# Mutating a minibinder against ribonuclease P protein component 2

The target is ribonuclease P protein component 2 from an Archaeoglobi archaeon.

Target sequence: MKDERFRYLAIRIHSQEEIGEEEFARELWSSAYSLFGDLGVSRINLKLIRYSYPFAVVRCSHTSVEMLRSSLACMKEVNGKELCVQVLGISGTIKTAIEKFIQKRLSELGKAENHMSS

Starting binder: SEEERRDLYLRLHAAGVAVAAAATDLPEGMSRDAFVDVSDASGKYVYRIRQRIFKDGGQAFFRVEKIERIQ

Modelled complex:
Amino acid sequence: MKDERFRYLAIRIHSQEEIGEEEFARELWSSAYSLFGDLGVSRINLKLIRYSYPFAVVRCSHTSVEMLRSSLACMKEVNGKELCVQVLGISGTIKTAIEKFIQKRLSELGKAENHMSS
Amino acid sequence: SEEERRDLYLRLHAAGVAVAAAATDLPEGMSRDAFVDVSDASGKYVYRIRQRIFKDGGQAFFRVEKIERIQ
């Protein structure tokens, strides 16, 4: 049986301004096309699985992880808003991408906002 | 060709990753360059990938600031 294998990248978007899902997706695809052309982008099999600023889960073919990482690393700006994309982790399932990487980072950020009173 | 371009950008990204991994104590916001040499029938070319280093949650990562041919 030939099943498509995927990988899911949990990411955090660093920006001074909130970036909308549609504009982020458009720029991600634009970055991928700019680097790899039509055939390259087709190989990535890119999909935006979850988006809740500043976190997202992005899918690619298991053989295209480095192409997706490159595309994310080349994103500097979306509609005049500067950004930097951090890949928090990579997983074979959406559940692990969310639970292991995004929820962990959220917990760490909550602790960093330490309130001294108790 | 598209295949040669794809190979070039993957090599540039890999070189940038290697430079970032070797930059153990770079302050956040510092830039580093990596270089890829390309030779073909039309000549020799050098490409530079310039990256900026960021840190968050105990993780160092980078953003590509510029890719350019310098030769």
């Amino acid at each position: 049986m030939k099943d498509e294998r995927f990988r899911y990248l949990a990411i955090r978007i660093h920006s001074q301004e909130e970036i909308g899902e549609e504009e982020f997706a458009r720029e991600l695809w634009s970055s991928a096309y700019s680097l790899f052309g039509d055939l390259g982008v087709s190989r990535i099999n890119l999909k935006l699985i979850r988006y809740s600023y500043p976190f997202a889960v992005v899918r690619c073919s298991h053989t295209s992880v480095e192409m997706l990482r490159s595309s994310l690393a080349c994103m500097k700006e979306v509609n005049g808003k500067e950004l930097c994309v951090q890949v928090l982790g990579i997983s074979g399932t959406i559940k692990t991408a969310i639970e292991k990487f995004i929820q962990k980072r959220l917990s760490e950020l909550g602790k960093a906002e330490n309130h001294m009173s108790s | 060709s598209e295949e040669e371009r794809r190979d070039l950008y993957l090599r540039l990204h890999a070189a940038g990753v290697a430079v970032a991994a070797a930059a153990t104590d770079l302050p956040e916001g510092m830039s580093r360059d990596a270089f890829v040499d390309v030779s073909d029938a039309s000549g020799k070319y050098v490409y530079r990938i310039r990256q900026r280093i960021f840190k968050d949650g105990g993780q160092a990562f980078f953003r590509v600031e510029k890719i350019e041919r310098i030769q």

Every structure and binding effect here was computed and, however believable, remains an unmeasured prediction.

## Round 1: Arg6Glu and Val64Ala

With Arg6Glu and Val64Ala, the binder was predicted to bind much more tightly, and it became the parent, the design to beat. On the first helix, Arg6 had lacked a steady contact; Glu6 packed against target Phe36 and Met67 and formed a salt bridge with target Arg43. Binder Arg5 also gained a hydrogen bond to the backbone of target Leu35. On the third strand, Ala64 kept its backbone bond to target Ala73 but no longer packed against it. Better helix engagement may explain the gain, though neither mutation was isolated.

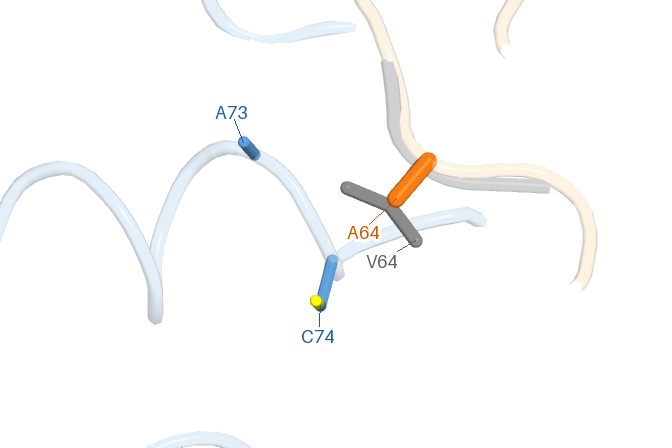
Val64Ala beside target Ala73 and Cys74, with the old side chain gray, the new one orange and target residues blue. Only one of the repeated predictions is pictured each time, with dashes for its possible hydrogen bonds; the text counts only contacts that most of the models share.

## Round 2: His13Phe and Ala64Val

His13Phe with Ala64Val gave much weaker predicted binding, so the parent stayed. Helix residue Phe13 lay against target Arg69 and Ser70, as histidine had, and Val64 recovered the packing on target Ala73. These contacts don't explain the drop.

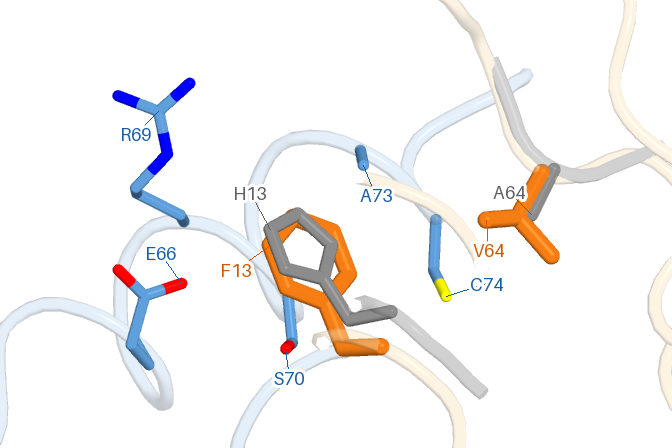
His13Phe and Ala64Val near target Arg69, Ser70, Ala73 and Cys74.

## Round 3: Glu6Arg and Ala60Leu

The variant carrying Glu6Arg and Ala60Leu was predicted to bind more tightly and became the parent. Arg6 still packed on target Phe36 and Met67, but traded the salt bridge for a like charge near target Arg43. Position 60, on the third strand, had no steady contact either way. The gain is unexplained, but the salt bridge was evidently dispensable.

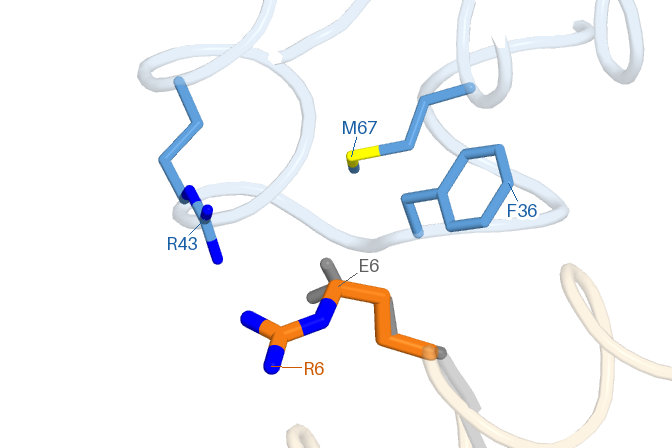
Glu6Arg among target Phe36, Arg43 and Met67.

## Round 4: Phe61Ile and Glu65Gln

Phe61Ile and Glu65Gln left the binder predicted to bind far more weakly, with no reliable placement on the target. In the parent, which was kept, third-strand Phe61 covered target His14, Cys84 and Gln86, a surface that branched isoleucine may fit poorly. Glu65 bonded to target Lys76 through its backbone, which glutamine could in principle also do.

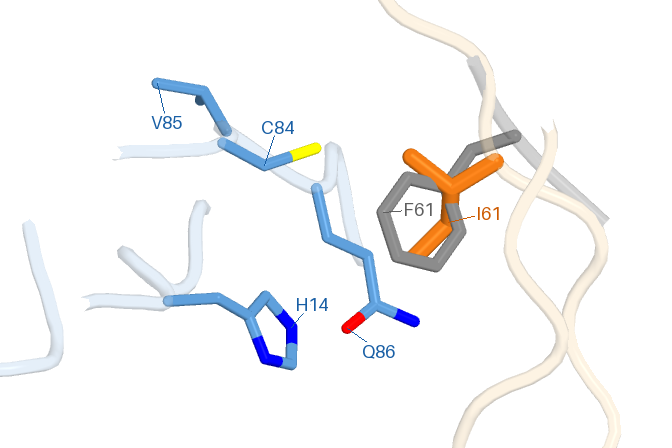
Phe61Ile, laid onto the parent's pose, by target His14, Cys84 and Gln86.

## Round 5: Arg5Gln and Arg63His

Much weaker binding was predicted for Arg5Gln with Arg63His, and the pair was dropped. The model gave no dependable complex. Arg5 had hydrogen-bonded to the backbone of target Ser34 and Leu35. Third-strand Arg63 had packed on target Lys76, Glu82 and Cys84, with a salt bridge to Glu82 and a hydrogen bond to the Leu83 backbone. Both replacements probably lack the reach and charge for these jobs.

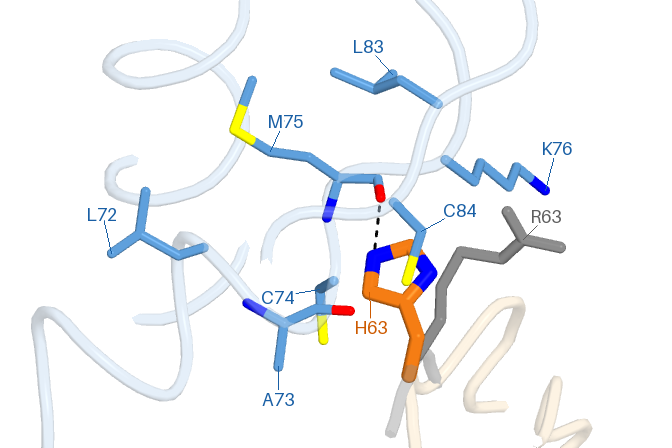
Arg63His near target Lys76, Leu83 and Cys84.

## Round 6: Leu10Ala, Gly57Ile and Phe61Ile

Together, Leu10Ala, Gly57Ile and Phe61Ile were predicted to bind much more weakly, leaving the pose uncertain and the parent in place. Helix residue Leu10 had rested on target Glu66 and Met67, while loop residue Gly57 only grazed target Arg105. Shrinking the leucine, crowding the loop or losing the ring at 61 could each have contributed.

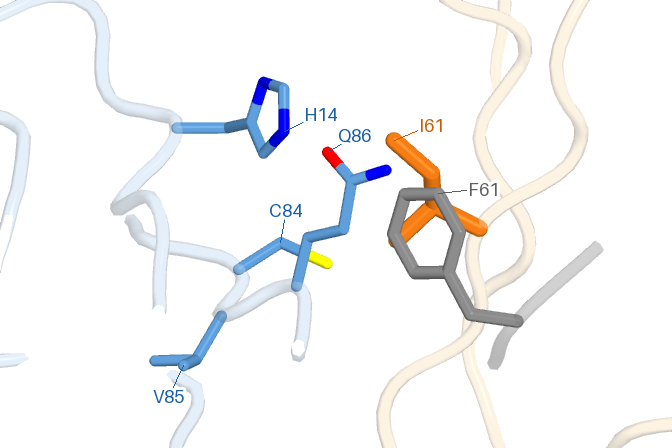
Phe61Ile facing target His14, Cys84, Val85 and Gln86.

## Round 7: Arg6Gln and Arg63Asn

Arg6Gln plus Arg63Asn was also set aside, being predicted to bind far more weakly. Gln6 kept the packing on target Phe36 and Met67 without the like charge, and binder Gln59 gained packing on target Gln86. Asn63 still reached target Leu83 and Cys84, but lost the Glu82 salt bridge and the packing on Lys76 and Glu82. That loss seems the likelier cause.

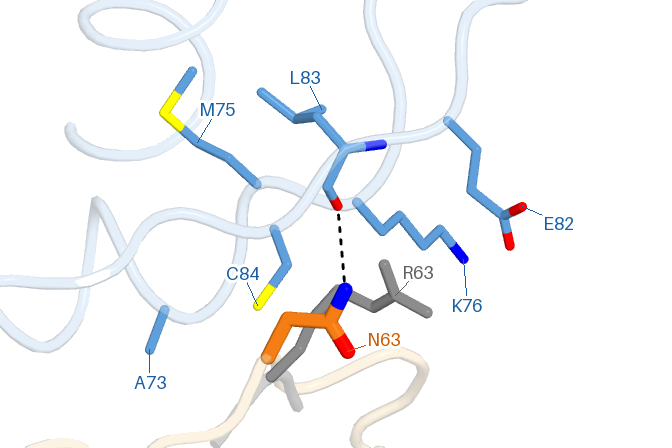
Arg63Asn near target Lys76, Glu82, Leu83 and Cys84.

## Round 8: Gln59Trp and Arg63Trp

For Gln59Trp and Arg63Trp, predicted binding was much weaker, with no convincing docked arrangement, and the parent remained. Third-strand Gln59 had hydrogen-bonded to target Gln86 and the Val87 backbone. Bulky, uncharged tryptophans probably could not reproduce those bonds or the salt bridge at 63.

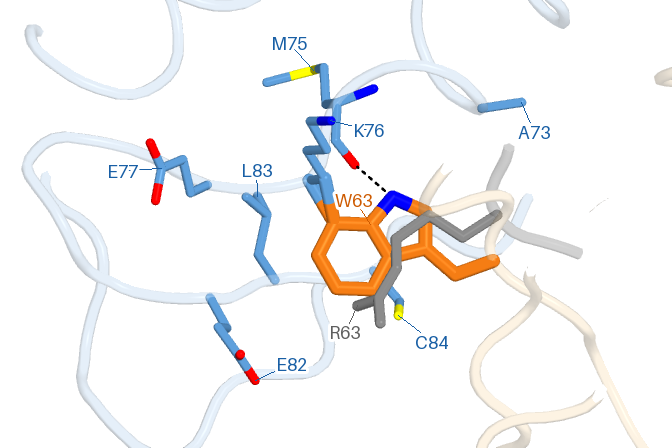
Arg63Trp beside target Lys76, Glu82 and Cys84.

## Round 9: Ser1Asp, His13Phe and Gln51Phe

Ser1Asp, His13Phe and Gln51Phe were predicted to bind about as tightly as the parent, which was retained. Binder positions 1, at the terminus, and 51, on the second strand, had no steady contacts before or after. Phe13 again lay on target Arg69 and Ser70. Binder Glu3 gained a salt bridge to target Arg43, while binder Ala64 lost its packing on target Cys74. Phenylalanine at 13 could therefore be tolerated in this combination.

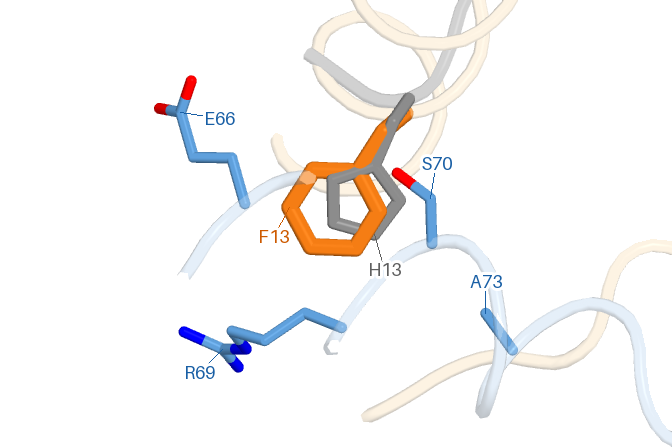
His13Phe among target Glu66, Arg69, Ser70 and Ala73.

## Round 10: Arg5Ala and Glu65Asn

Predicted to bind much more weakly, the Arg5Ala and Glu65Asn variant was discarded. Its position on the target was unresolved. Alanine has no side-chain donor for the backbone of target Ser34 and Leu35, a plausible cost, though Glu65Asn may have contributed.

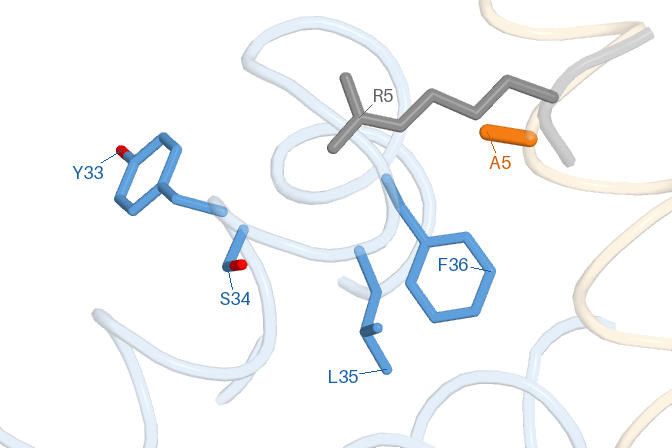
Arg5Ala, laid onto the parent's pose, near target Ser34 and Leu35.

## Round 11: Phe62Met and Ala64Lys

Phe62Met and Ala64Lys made little difference to predicted binding, and the parent stood. On the third strand, methionine took over phenylalanine's packing on target Ala73. Lys64 preserved the backbone bond to Ala73 and the packing on target Cys74, suggesting that this site accepts quite different side chains.

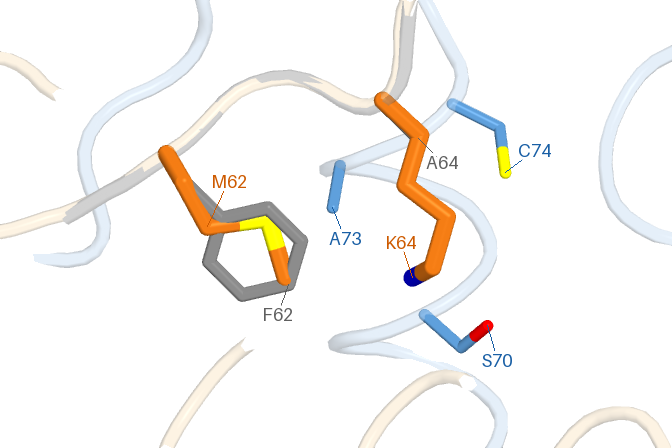
Phe62Met and Ala64Lys by target Ser70, Ala73 and Cys74.

## Round 12: Phe61Leu and Phe62Tyr

With Phe61Leu and Phe62Tyr, the binder was predicted to bind far more weakly and could not be placed with confidence. Neither was kept. Leucine, like isoleucine, lacks the flat face that had covered target His14, Cys84 and Gln86, while tyrosine's hydroxyl may be awkward near target Ala73.

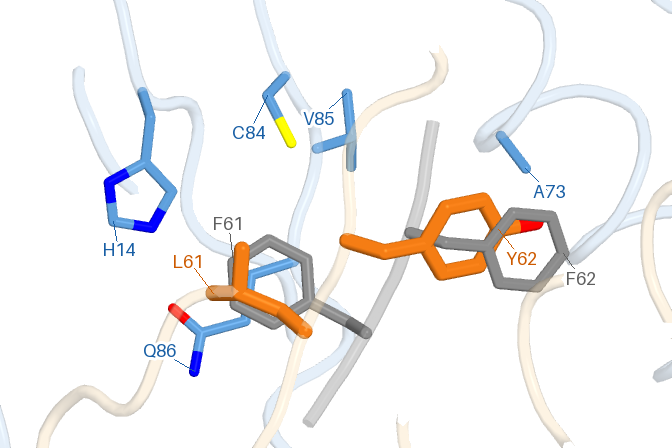
Phe61Leu and Phe62Tyr near target His14, Ala73, Cys84 and Gln86.

## Round 13: His13Phe and Ala64Val

On the current parent, His13Phe with Ala64Val again gave much weaker predicted binding and was rejected. Val64 added packing on target Ala73, but binder Phe62 lost its own, and Phe13 touched target Ser70 without Arg69. Given round 9, the two larger side chains may be troublesome in combination.

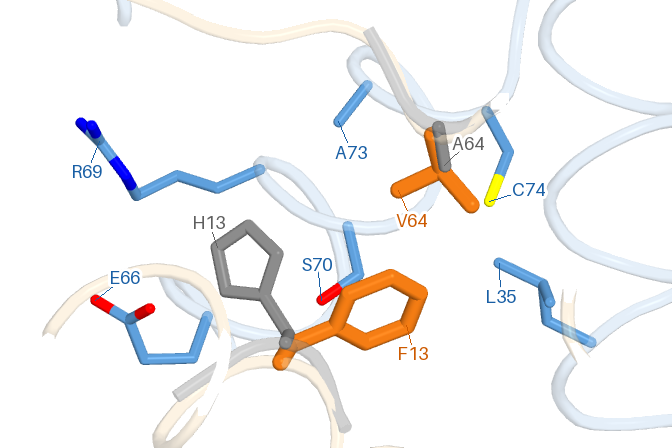
His13Phe and Ala64Val around target Arg69, Ser70, Ala73 and Cys74.

## Round 14: Arg5Ala and Phe62Tyr

Arg5Ala paired with Phe62Tyr was predicted to bind much more weakly, so the parent continued. No trustworthy pose emerged. The bonds to target Ser34 and Leu35 and the packing on target Ala73 were both at stake, and their roles cannot be separated.

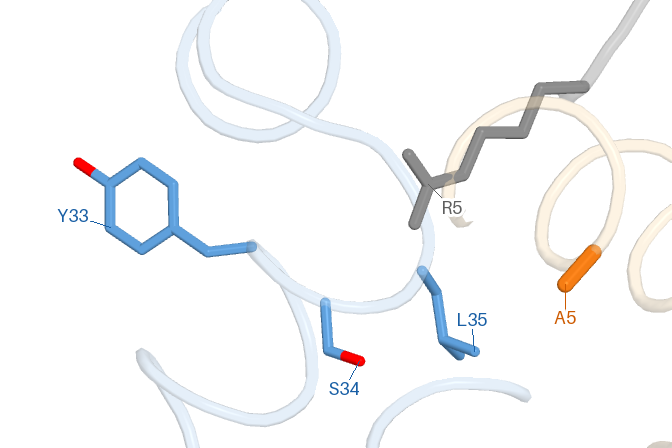
Arg5Ala, laid onto the parent's pose, beside target Tyr33, Ser34 and Leu35.

## Round 15: Gly57Ser and Arg63His

Far weaker binding was predicted for Gly57Ser and Arg63His, with no well-defined complex, and the parent was unchanged. Short, mostly neutral histidine would be a poor substitute for arginine opposite target Glu82. Serine might also have restricted the binder loop near target Arg105.

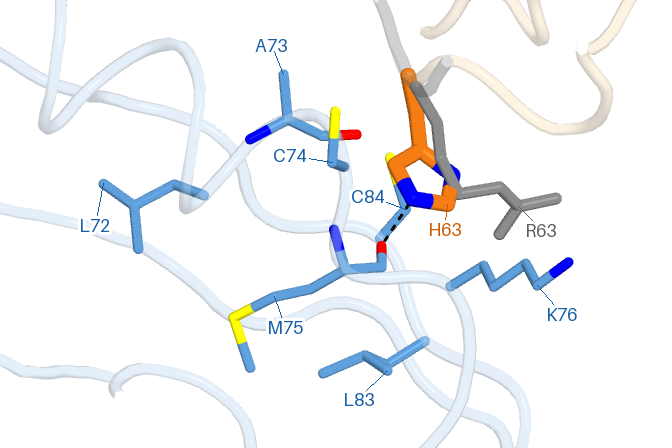
Arg63His near target Met75, Lys76, Leu83 and Cys84.

## Round 16: Val19Ala, Ile49Gln and Ala64Val

Val19Ala, Ile49Gln and Ala64Val were predicted to bind more tightly, and all were carried forward. Helix position 19 and second-strand position 49 had no steady contacts before or after. Val64, now with binder His13 retained, packed on target Ala73 as well as Cys74. That may have helped, although indirect effects of the other mutations are equally possible.

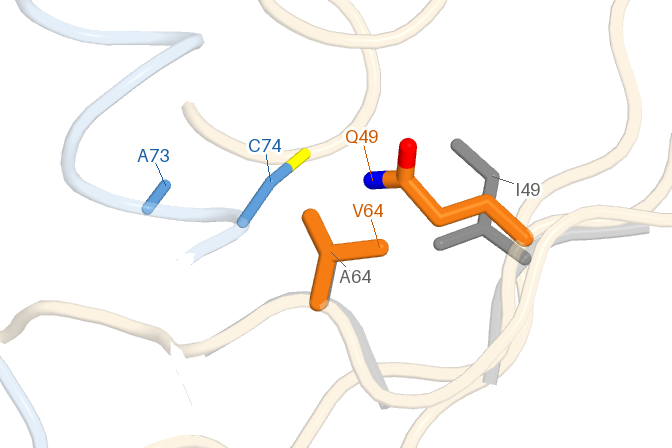
Ala64Val and Ile49Gln, with target Ala73 and Cys74.

## The resulting design

Round 16 gave the best design overall: SEEERRDLYLRLHAAGVAAAAAATDLPEGMSRDAFVDVSDASGKYVYRQRQRIFKDGGQLFFRVEKIERIQ

It had a confidently modelled interface and was predicted to bind much more tightly than the start. Yet it differed only by Val19Ala, Ile49Gln and Ala60Leu, none in steady contact with the target. They may act through the binder's fold or positioning.

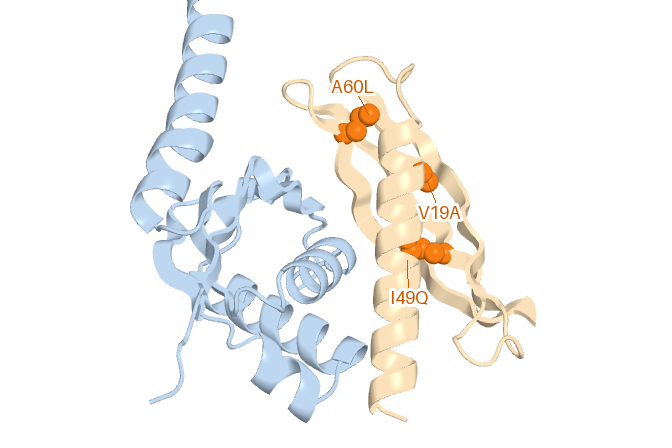
The final complex, with the target pale blue, the binder pale orange and side chains differing from the start as orange spheres.

## What this target wants

On the binder's third strand, the predictions favor an aromatic ring at 61 over target His14, Cys84 and Gln86, and a long, positive arginine at 63 facing target Glu82. They favor polar Gln59, a nonpolar residue at 62, and backbone bonds from 64 and 65 to target Ala73 and Lys76. Binder Phe54, on target Cys84, and Asp56, salt-bridged to target Arg12 and Arg105, also carried the interface but were never varied.

On the helix, they favor Arg5 bonding to the target backbone at Ser34 and Leu35, with binder Tyr9, Leu10 and His13 packing along the target's helices. Position 6 accepted either charge while packing on target Phe36 and Met67.

The predictions argue against replacing binder Arg5, Phe61 or Arg63, against tyrosine at 62, and against combining Phe13 with Val64. Variants replacing Gly57 or Glu65 also fared poorly. Since mutations always came in groups, each of these preferences is an inference.